# Fitting an antibody Fv to an archaeal DUF4258 protein

This site poses a problem of mixed chemistry. Greasy side chains lie among acidic and basic ones, so a binder must cover nonpolar surface without stranding charges away from water or a partner. The target is a DUF4258 domain-containing protein from Archaea, and the binder is an antibody Fv.

Target sequence: MRDIHSLPILFTTHAAMALLERFKLDLDEAKHCIKTARIEKPIEKDGSIGILQSSSGIYKIRFVCTIKRNTPVIITAEECQ

Starting design: VH: QVQLVQSGAELKKPGSSVKVSCKASGYTFTDHSINWVKQAPGQGLEWIGRILGFFGITHYNQDFKDKATLTVDKSTNTAYMELSSLRSEDTAVYYCARSHSFSGFDWGQGTLVTVSS VL: DIQMTQSPSTLSASVGDRVTITCKASENIKNFLSWYQQKPGKAPKLLIYGATSLHTGVPSRFSGSGSGTDFTLTISSLQPDDFATYYCGQRGYDPATFGQGTKVEVK

The two are predicted to dock like this:
């Protein structure tokens, strides 16, 4: 299982829009939240879906991600329930 | 060192347009939003909108949606704001500002736009 | 829109005074509140971010407190350089909004 916390992070256009619209976060701020996020669902192989949850009391963000060519890609972000 | 350097003052006639530039340095331009803020003479601060450098994603204050157009040039790390159909009430100092630290802004030096007959 | 209301609008003070400026948000903005100082002809300068965190290079006589809707900027001992207009601002919700400003002037 790959430790997404240690990898450079990319965002889809949809994820960037979701972060700005829903949480008013730019990409640098989102990267900060991801670096400290808890792994809820690990990415088992390239193309599989993983889920990270922010552990911060300020933000309750669920990041939906995958790995493409050994690079983590954030697909969307949503509010945790 | 984060720096936002804006273009110089503009004197414009009603009905014309103006394009203000904001050149950024000292950080990863594409990871941060550039915001624009109006300060009319002797008045407070009014947010115009923001643009995210990486994708050019914009959000506008509804009050400025038909007045301002925000763009970026990633190759020069420069943000632009164009104001259209200028009127005397558009006379103000316009600031660009980088979003950071979840709540803060780092400000450019401002650009005075004067609209007079 | 989230309204930011500062009190007082104008404050007369002497060097050495403890100065307190308040900012009230019309809705809960958590700690996504910043304070700015502005002198005539100059851009706003970030003092406090995250309601309580001192920005790099800002003197320790400045402090921020509060969360949610009620926030305070305090200058523990006013200095000559501190006569200026102060703004609170939030960008947790669109549109980003600012208080109307508090002018701190010499008594």
């Amino acid at each position: 299982m790959r430790d997404i916390h240690s990898l450079p992070i990319l965002f889809t256009t949809h994820a960037a829009m979701a972060l700005l619209e829903r949480f008013k976060l730019d990409l640098d701020e989102a990267k900060h939240c991801i670096k400290t996020a808890r792994i809820e669902k690990p990415i088992e192989k390239d193309g599989s879906i993983g889920i990270l949850q922010s552990s911060s009391g300020i933000y309750k963000i669920r990041f939906v991600c995958t790995i493409k060519r050994n690079t983590p890609v954030i697909i969307t972000a949503e509010e945790c329930q | 060192q984060v720096q936002l350097v804006q273009s110089g003052a503009e004197l414009k006639k009603p009905g014309s347009s103006v394009k203000v530039s904001c050149k950024a340095s000292g950080y990863t331009f594409t990871d941060h939003s550039i915001n624009w803020v109006k300060q009319a003479p002797g008045q407070g601060l009014e947010w115009i909108g923001r643009i995210l450098g990486f994708f050019g994603i914009t959000h506008y204050n509804q009050d400025f949606k038909d007045k301002a157009t925000l763009t970026v040039d990633k190759s020069t790390n420069t943000a632009y704001m164009e104001l259209s159909s200028l009127r005397s009430e558009d006379t103000a100092v316009y600031y660009c500002a980088r979003s950071h630290s979840f709540s803060g802004f780092d400000w450019g030096q401002g650009t005075l736009v004067t609209v007079s007959s | 829109d989230i309204q930011m209301t500062q009190s007082p609008s104008t404050l007369s003070a002497s060097v050495g005074d403890r100065v307190t400026i308040t900012c009230k948000a019309s809705e809960n903005i958590k700690n996504f509140l910043s304070w700015y100082q502005q002198k005539p002809g100059k851009a706003p300068k970030l003092l406090i971010y995250g309601a309580t965190s001192l920005h790099t290079g800002v003197p320790s006589r400045f402090s921020g407190s509060g969360s949610g809707t009620d926030f305070t900027l305090t200058i523990s001992s006013l200095q000559p350089d501190d006569f200026a207009t102060y703004y609170c601002g939030q960008r947790g919700y669109d549109p980003a909004t600012f208080g109307q400003g508090t002018k701190v002037e010499v008594k």

All structures and binding outcomes here are computed predictions; none is measured in a laboratory. Numbering runs sequentially along each chain, not by an antibody scheme. Each variant is built on and compared with the baseline, the best design so far.

## Light-chain CDR1 and heavy-chain CDR2

Does light-chain p.Ile29Leu undermine the starting design's predicted binding?

Result: No, it improves on it and becomes the baseline. The starting design has no reliable docked position. Leu29 makes no lasting contact with the target, so contacts do not explain the gain; an effect on loop shape is possible.

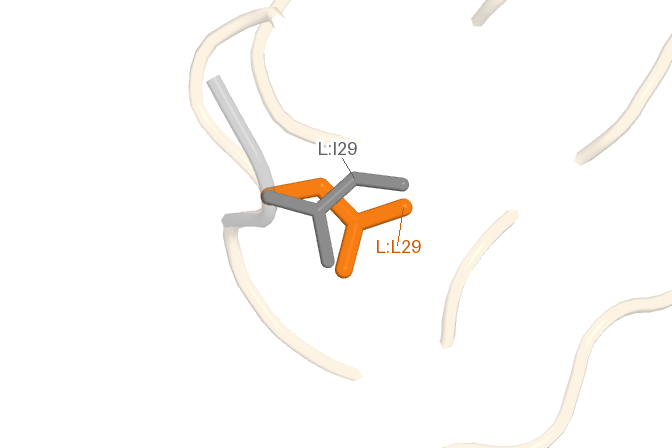
Light-chain p.Ile29Leu, with the old side chain gray and the new one orange; target residues, blue in these close-ups, are too distant to appear. Here and below, any dashes link polar atoms that lie close in one sampled model; some don't hold up in repeat predictions, and the text doesn't count them.

Would heavy-chain p.Leu52Ser be worth keeping?

Result: No, predicted binding declines sharply. Leu52 rests against target Leu20 and Leu27, and with serine the model cannot place the Fv reliably. A small polar side chain probably leaves these leucines poorly covered.

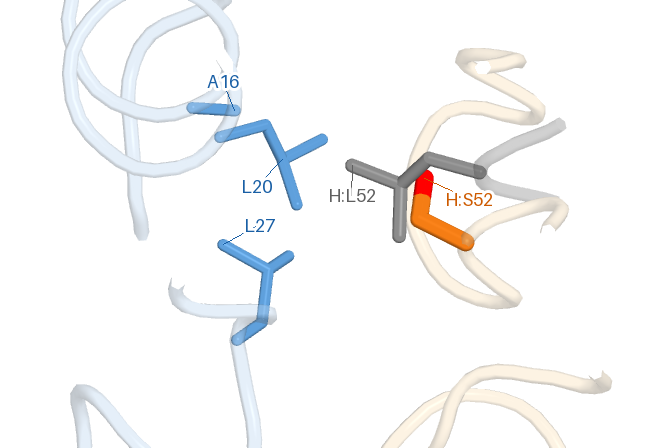
Heavy-chain p.Leu52Ser beside target Ala16, Leu20 and Leu27.

True or false: heavy-chain p.Leu52Tyr is predicted to favor binding.

Result: False; it changes little, and leucine stays. Tyrosine keeps the contact with target Leu20, trades Leu27 for Asp26 and hydrogen-bonds to the Lys24 backbone, while neighboring contacts shift. A bulky, largely nonpolar side chain seems sufficient here.

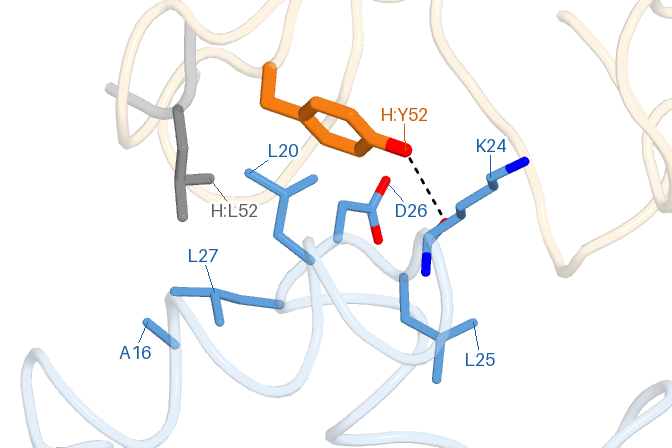
Heavy-chain p.Leu52Tyr among target Leu20, Lys24, Asp26 and Leu27.

## The charged patch and adjoining helices

Does heavy-chain p.Asp31Ser undermine the baseline's predicted binding?

Result: Yes, severely. Asp31 lies against target Leu27 and Asp28, hydrogen-bonds to them backbone to backbone, and forms a salt bridge with target Lys31. With serine, the docking becomes uncertain. The salt bridge apparently outweighs any repulsion from target Asp28.

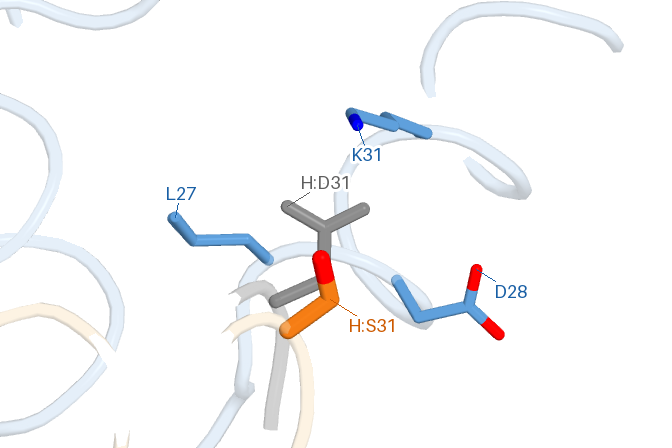
Heavy-chain p.Asp31Ser near target Leu27, Asp28 and Lys31.

Would light-chain p.Arg91Trp be worth adopting?

Result: No, modelled binding falls steeply. Arg91 forms a salt bridge with target Glu29, whereas the tryptophan variant finds no dependable orientation. Lost charge pairing is a likely cause, though the ring's bulk may contribute.

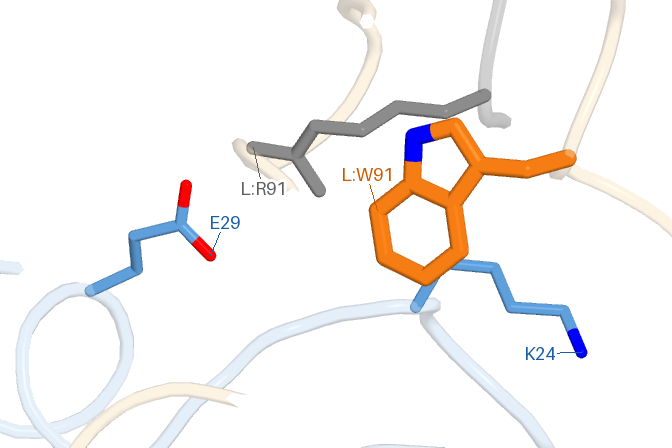
Light-chain p.Arg91Trp near target Lys24 and Glu29.

True or false: heavy-chain p.Ile57Ala is expected to favor binding.

Result: False; it disfavors binding. Ile57 covers Ala16 and Met17 on a target helix, and the alanine variant has no well-defined placement. A methyl group is probably too short to reach this surface.

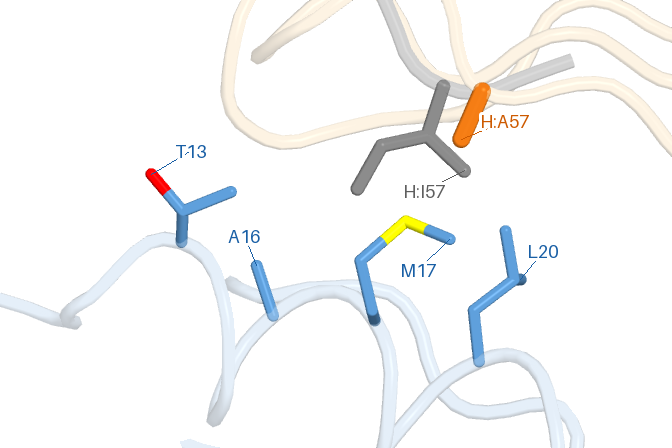
Heavy-chain p.Ile57Ala facing target Ala16, Met17 and Leu20.

Does heavy-chain p.Arg50Asn + light-chain p.Asn31Pro undermine the baseline?

Result: No, predicted binding keeps pace, but the pair is not adopted. Heavy-chain Asn50 removes a positive charge near target Lys24 and makes no steady contact. Light-chain Pro31 touches target Ile58, as asparagine does. Relieving the apparent repulsion brings no net gain in this combination.

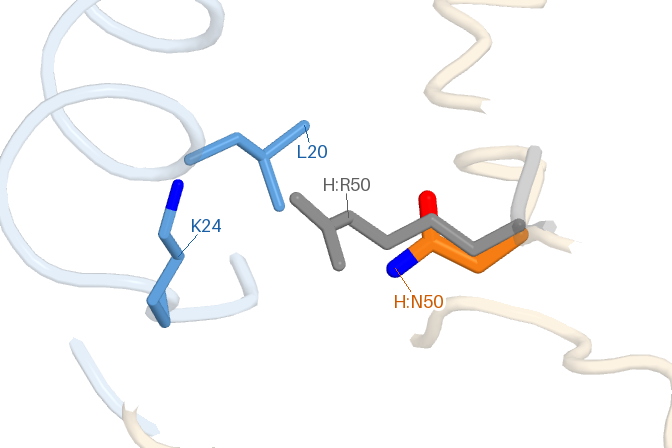
Heavy-chain p.Arg50Asn near target Leu20 and Lys24.

Would heavy-chain p.Asp31Thr be worth keeping?

Result: No, computed binding drops sharply. The aspartate's contacts with target Leu27, Asp28 and Lys31 again give way to uncertain docking. Threonine, like serine, offers a hydroxyl but no charge, which strengthens the case for the salt bridge.

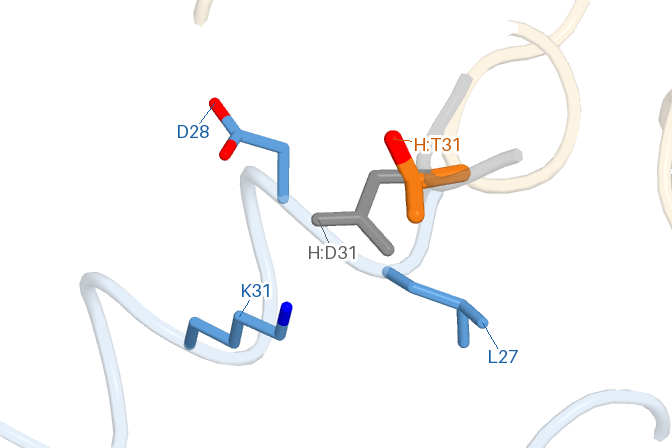
Heavy-chain p.Asp31Thr near target Leu27, Asp28 and Lys31.

True or false: heavy-chain p.Phe55Trp + p.Phe102Leu is predicted to favor binding.

Result: False; it strongly disfavors binding. Phe55 lies on target Thr12, Thr13 and Ala16. Phe102 nestles among target Leu25, Glu29, His32 and Cys33, with a backbone hydrogen bond to Glu29. The variant cannot be docked reliably. Tryptophan may crowd its site, or leucine may underfill the other; the paired swap cannot tell us which.

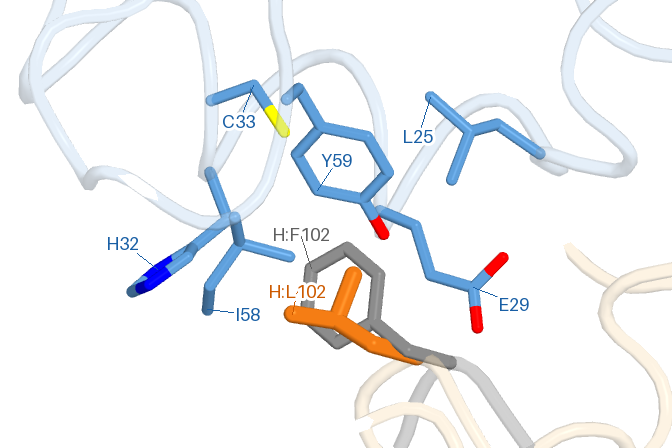
Heavy-chain p.Phe102Leu among target Leu25, Glu29, His32 and Cys33.

## Around the target's Lys24 to Glu29 stretch

Does heavy-chain p.Thr30Leu undermine the baseline's modelled binding?

Result: No, it keeps pace, and threonine stays. Thr30 only grazes target Leu27, and leucine makes no lasting contact, although heavy-chain Phe55 now reaches that residue. The position seems too peripheral for added nonpolar bulk to pay.

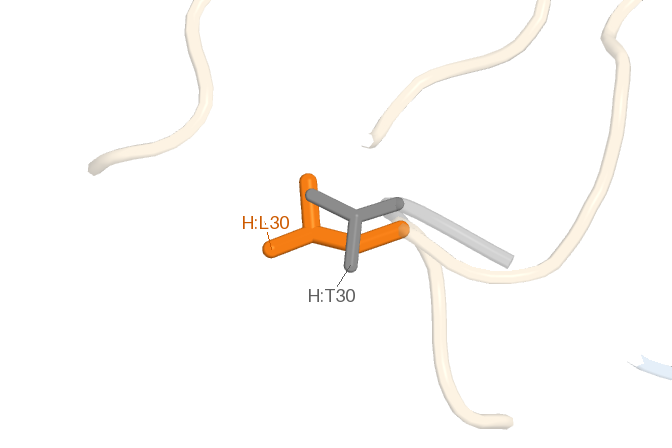
Heavy-chain p.Thr30Leu, with no target residue close enough to draw.

Would heavy-chain p.Ser99Asn be worth adopting?

Result: Yes, predicted binding improves, and this becomes the baseline. Serine just brushes target Asp26, whereas asparagine hydrogen-bonds to both Asp26 and Glu29. Its longer amide side chain plausibly suits these acidic partners, outweighing the loss of heavy-chain Phe102's contact with target His32.

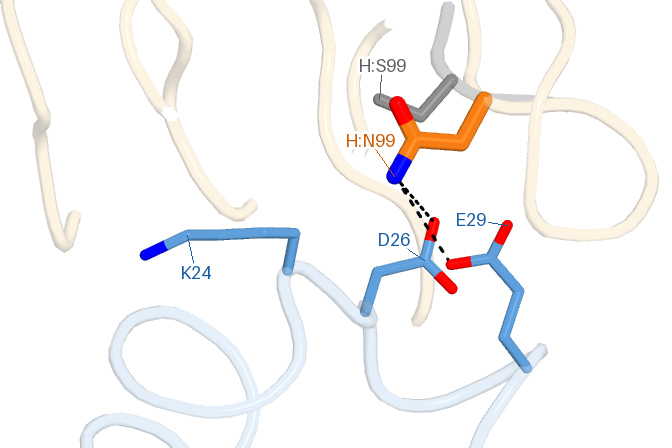
Heavy-chain p.Ser99Asn near target Lys24, Asp26 and Glu29.

True or false: heavy-chain p.Asp31Pro + p.Leu52Glu is expected to favor binding.

Result: False; binding is predicted to be far worse, with no dependable docking. Proline removes the charge that pairs with target Lys31 and restricts a hydrogen-bonded backbone. Glutamate puts a charge where leucine meets target Leu20 and Leu27. Either could account for the decline.

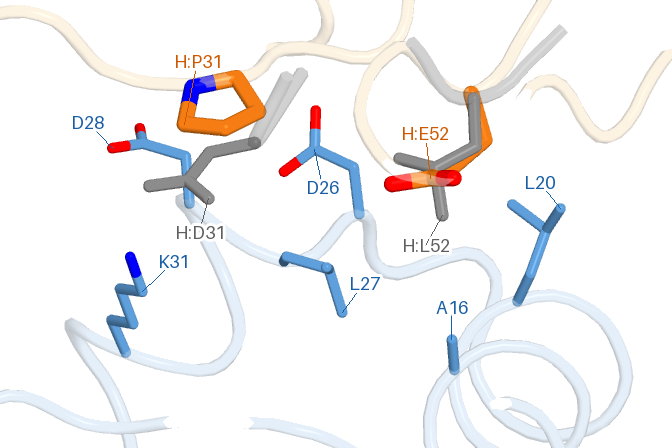
Heavy-chain p.Asp31Pro + p.Leu52Glu near target Leu20, Leu27, Asp28 and Lys31.

Does heavy-chain p.Ser33Ala + light-chain p.Tyr93Phe undermine the baseline's predicted binding?

Result: No, it builds on it, and both swaps carry forward. Heavy-chain Ala33 retains the backbone hydrogen bond to target Asp26, and light-chain Phe93 skims target Lys24 as tyrosine does. Each swap removes a hydroxyl, perhaps making burial cheaper, but the unchanged contacts do not explain the gain, and neither swap can be credited alone.

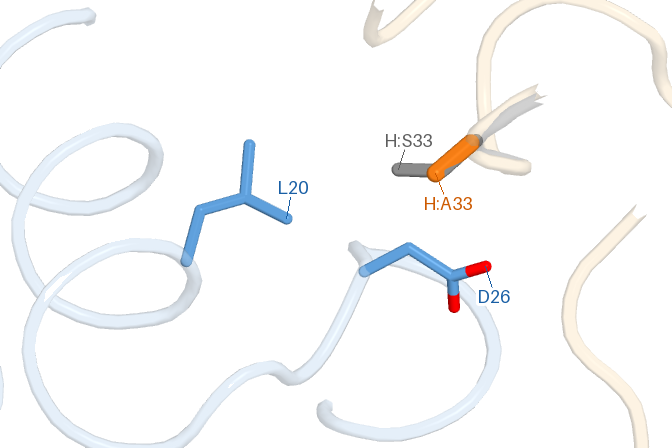
Heavy-chain p.Ser33Ala beside target Leu20 and Asp26.

## The target's Gly57 to Tyr59 edge and helical face

Would light-chain p.Phe32Met be worth keeping?

Result: Yes, modelled binding improves, giving a new baseline. Methionine keeps phenylalanine's contacts with target Ile58 and Tyr59 and adds Gly57. Light-chain Phe93 now meets target Ile58, although light-chain Arg91 loses a hydrogen bond to the target's Lys24 backbone. A flexible nonpolar chain may follow this edge better than a rigid ring.

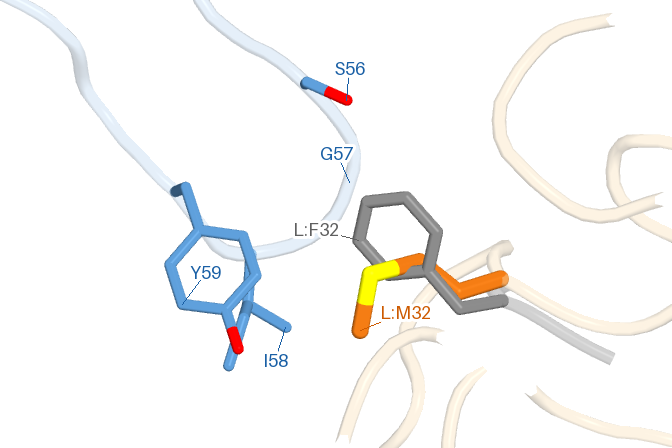
Light-chain p.Phe32Met against target Gly57, Ile58 and Tyr59.

True or false: heavy-chain p.Phe54Trp + p.Ile57Tyr is predicted to favor binding.

Result: False; binding is essentially unaffected, and the baseline stays. Where Phe54 grazes target Leu27, tryptophan spreads over Phe11, Thr12, Thr13, Ala16 and Leu27. Tyr57 keeps target Met17 and Leu20, gives up Ala16 and hydrogen-bonds to Glu21. Heavy-chain Leu52 loses target Leu27, so the larger rings may partly redistribute existing packing.

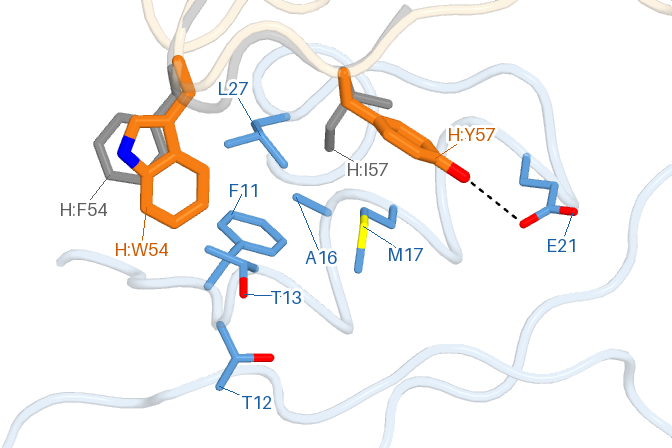
Heavy-chain p.Phe54Trp + p.Ile57Tyr along target Phe11, Thr13, Ala16, Met17, Glu21 and Leu27.

Does heavy-chain p.Arg50Pro undermine the baseline's computed binding?

Result: No, it keeps pace, and arginine stays. Proline preserves the contact with target Leu20 and removes the like charge near Lys24, but heavy-chain Phe55 slips off target Thr13 and Ala16. As with the asparagine variant, removing this charge yields no net benefit.

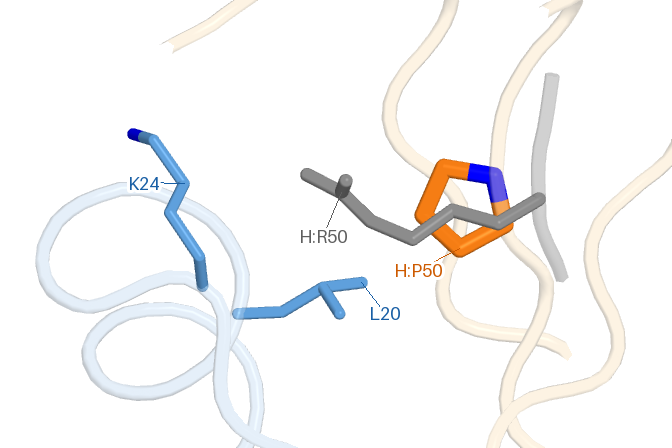
Heavy-chain p.Arg50Pro near target Leu20 and Lys24.

Would light-chain p.Gly92Ser be worth adopting?

Result: Not especially; predicted binding barely changes, so glycine stays. The backbone hydrogen bond to target Tyr59 persists. Serine gains contact with target Ile58 while light-chain Met32 loses it, which looks like an even exchange.

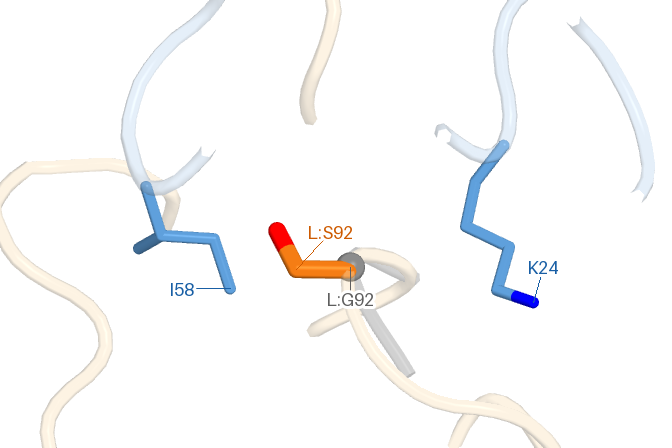
Light-chain p.Gly92Ser near target Lys24 and Ile58.

## The whole interface

The best design combines heavy-chain p.Ser33Ala + p.Ser99Asn with light-chain p.Ile29Leu + p.Phe32Met + p.Tyr93Phe. It is predicted to bind far better than the start, with a confidently modelled interface.

Final design: VH: QVQLVQSGAELKKPGSSVKVSCKASGYTFTDHAINWVKQAPGQGLEWIGRILGFFGITHYNQDFKDKATLTVDKSTNTAYMELSSLRSEDTAVYYCARNHSFSGFDWGQGTLVTVSS VL: DIQMTQSPSTLSASVGDRVTITCKASENLKNMLSWYQQKPGKAPKLLIYGATSLHTGVPSRFSGSGSGTDFTLTISSLQPDDFATYYCGQRGFDPATFGQGTKVEVK

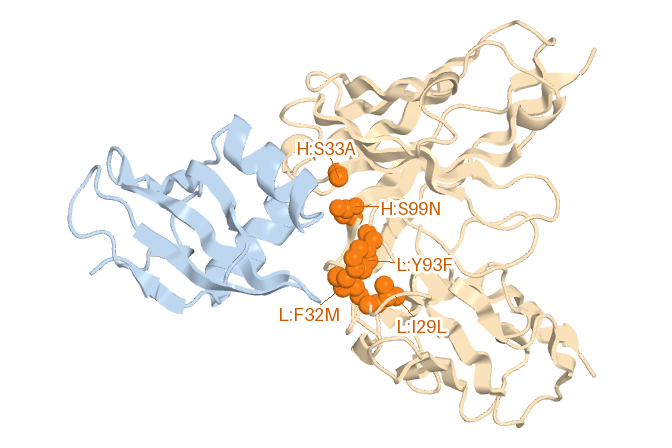
The final complex, with the target pale blue, the binder pale orange and side chains that differ from the start as orange spheres.

What does this target want from a binder? At the charged patch, the predictions favor heavy-chain Asp31 opposite target Lys31, light-chain Arg91 opposite target Glu29, and the amide of heavy-chain Asn99 serving target Asp26 and Glu29. Light-chain Asp94 also pairs with target Lys24 in the model, though its importance is untested.

Over target Ala16, Met17, Leu20 and Leu27, they favor substantial, largely nonpolar side chains at heavy-chain 52 and 57. Heavy-chain Phe55 and Phe102 are best retained, although they are tested only together. Along target Gly57 to Tyr59, flexible light-chain Met32 is preferred to phenylalanine. Light-chain Leu29 and the pairing of heavy-chain Ala33 with light-chain Phe93 are favored for less evident reasons.

The predictions argue against neutralizing heavy-chain Asp31, replacing light-chain Arg91 with a bulky uncharged ring, or shrinking heavy-chain 52 or 57. Extra bulk at the rim and removal of the charge at heavy-chain 50 offer no expected gain.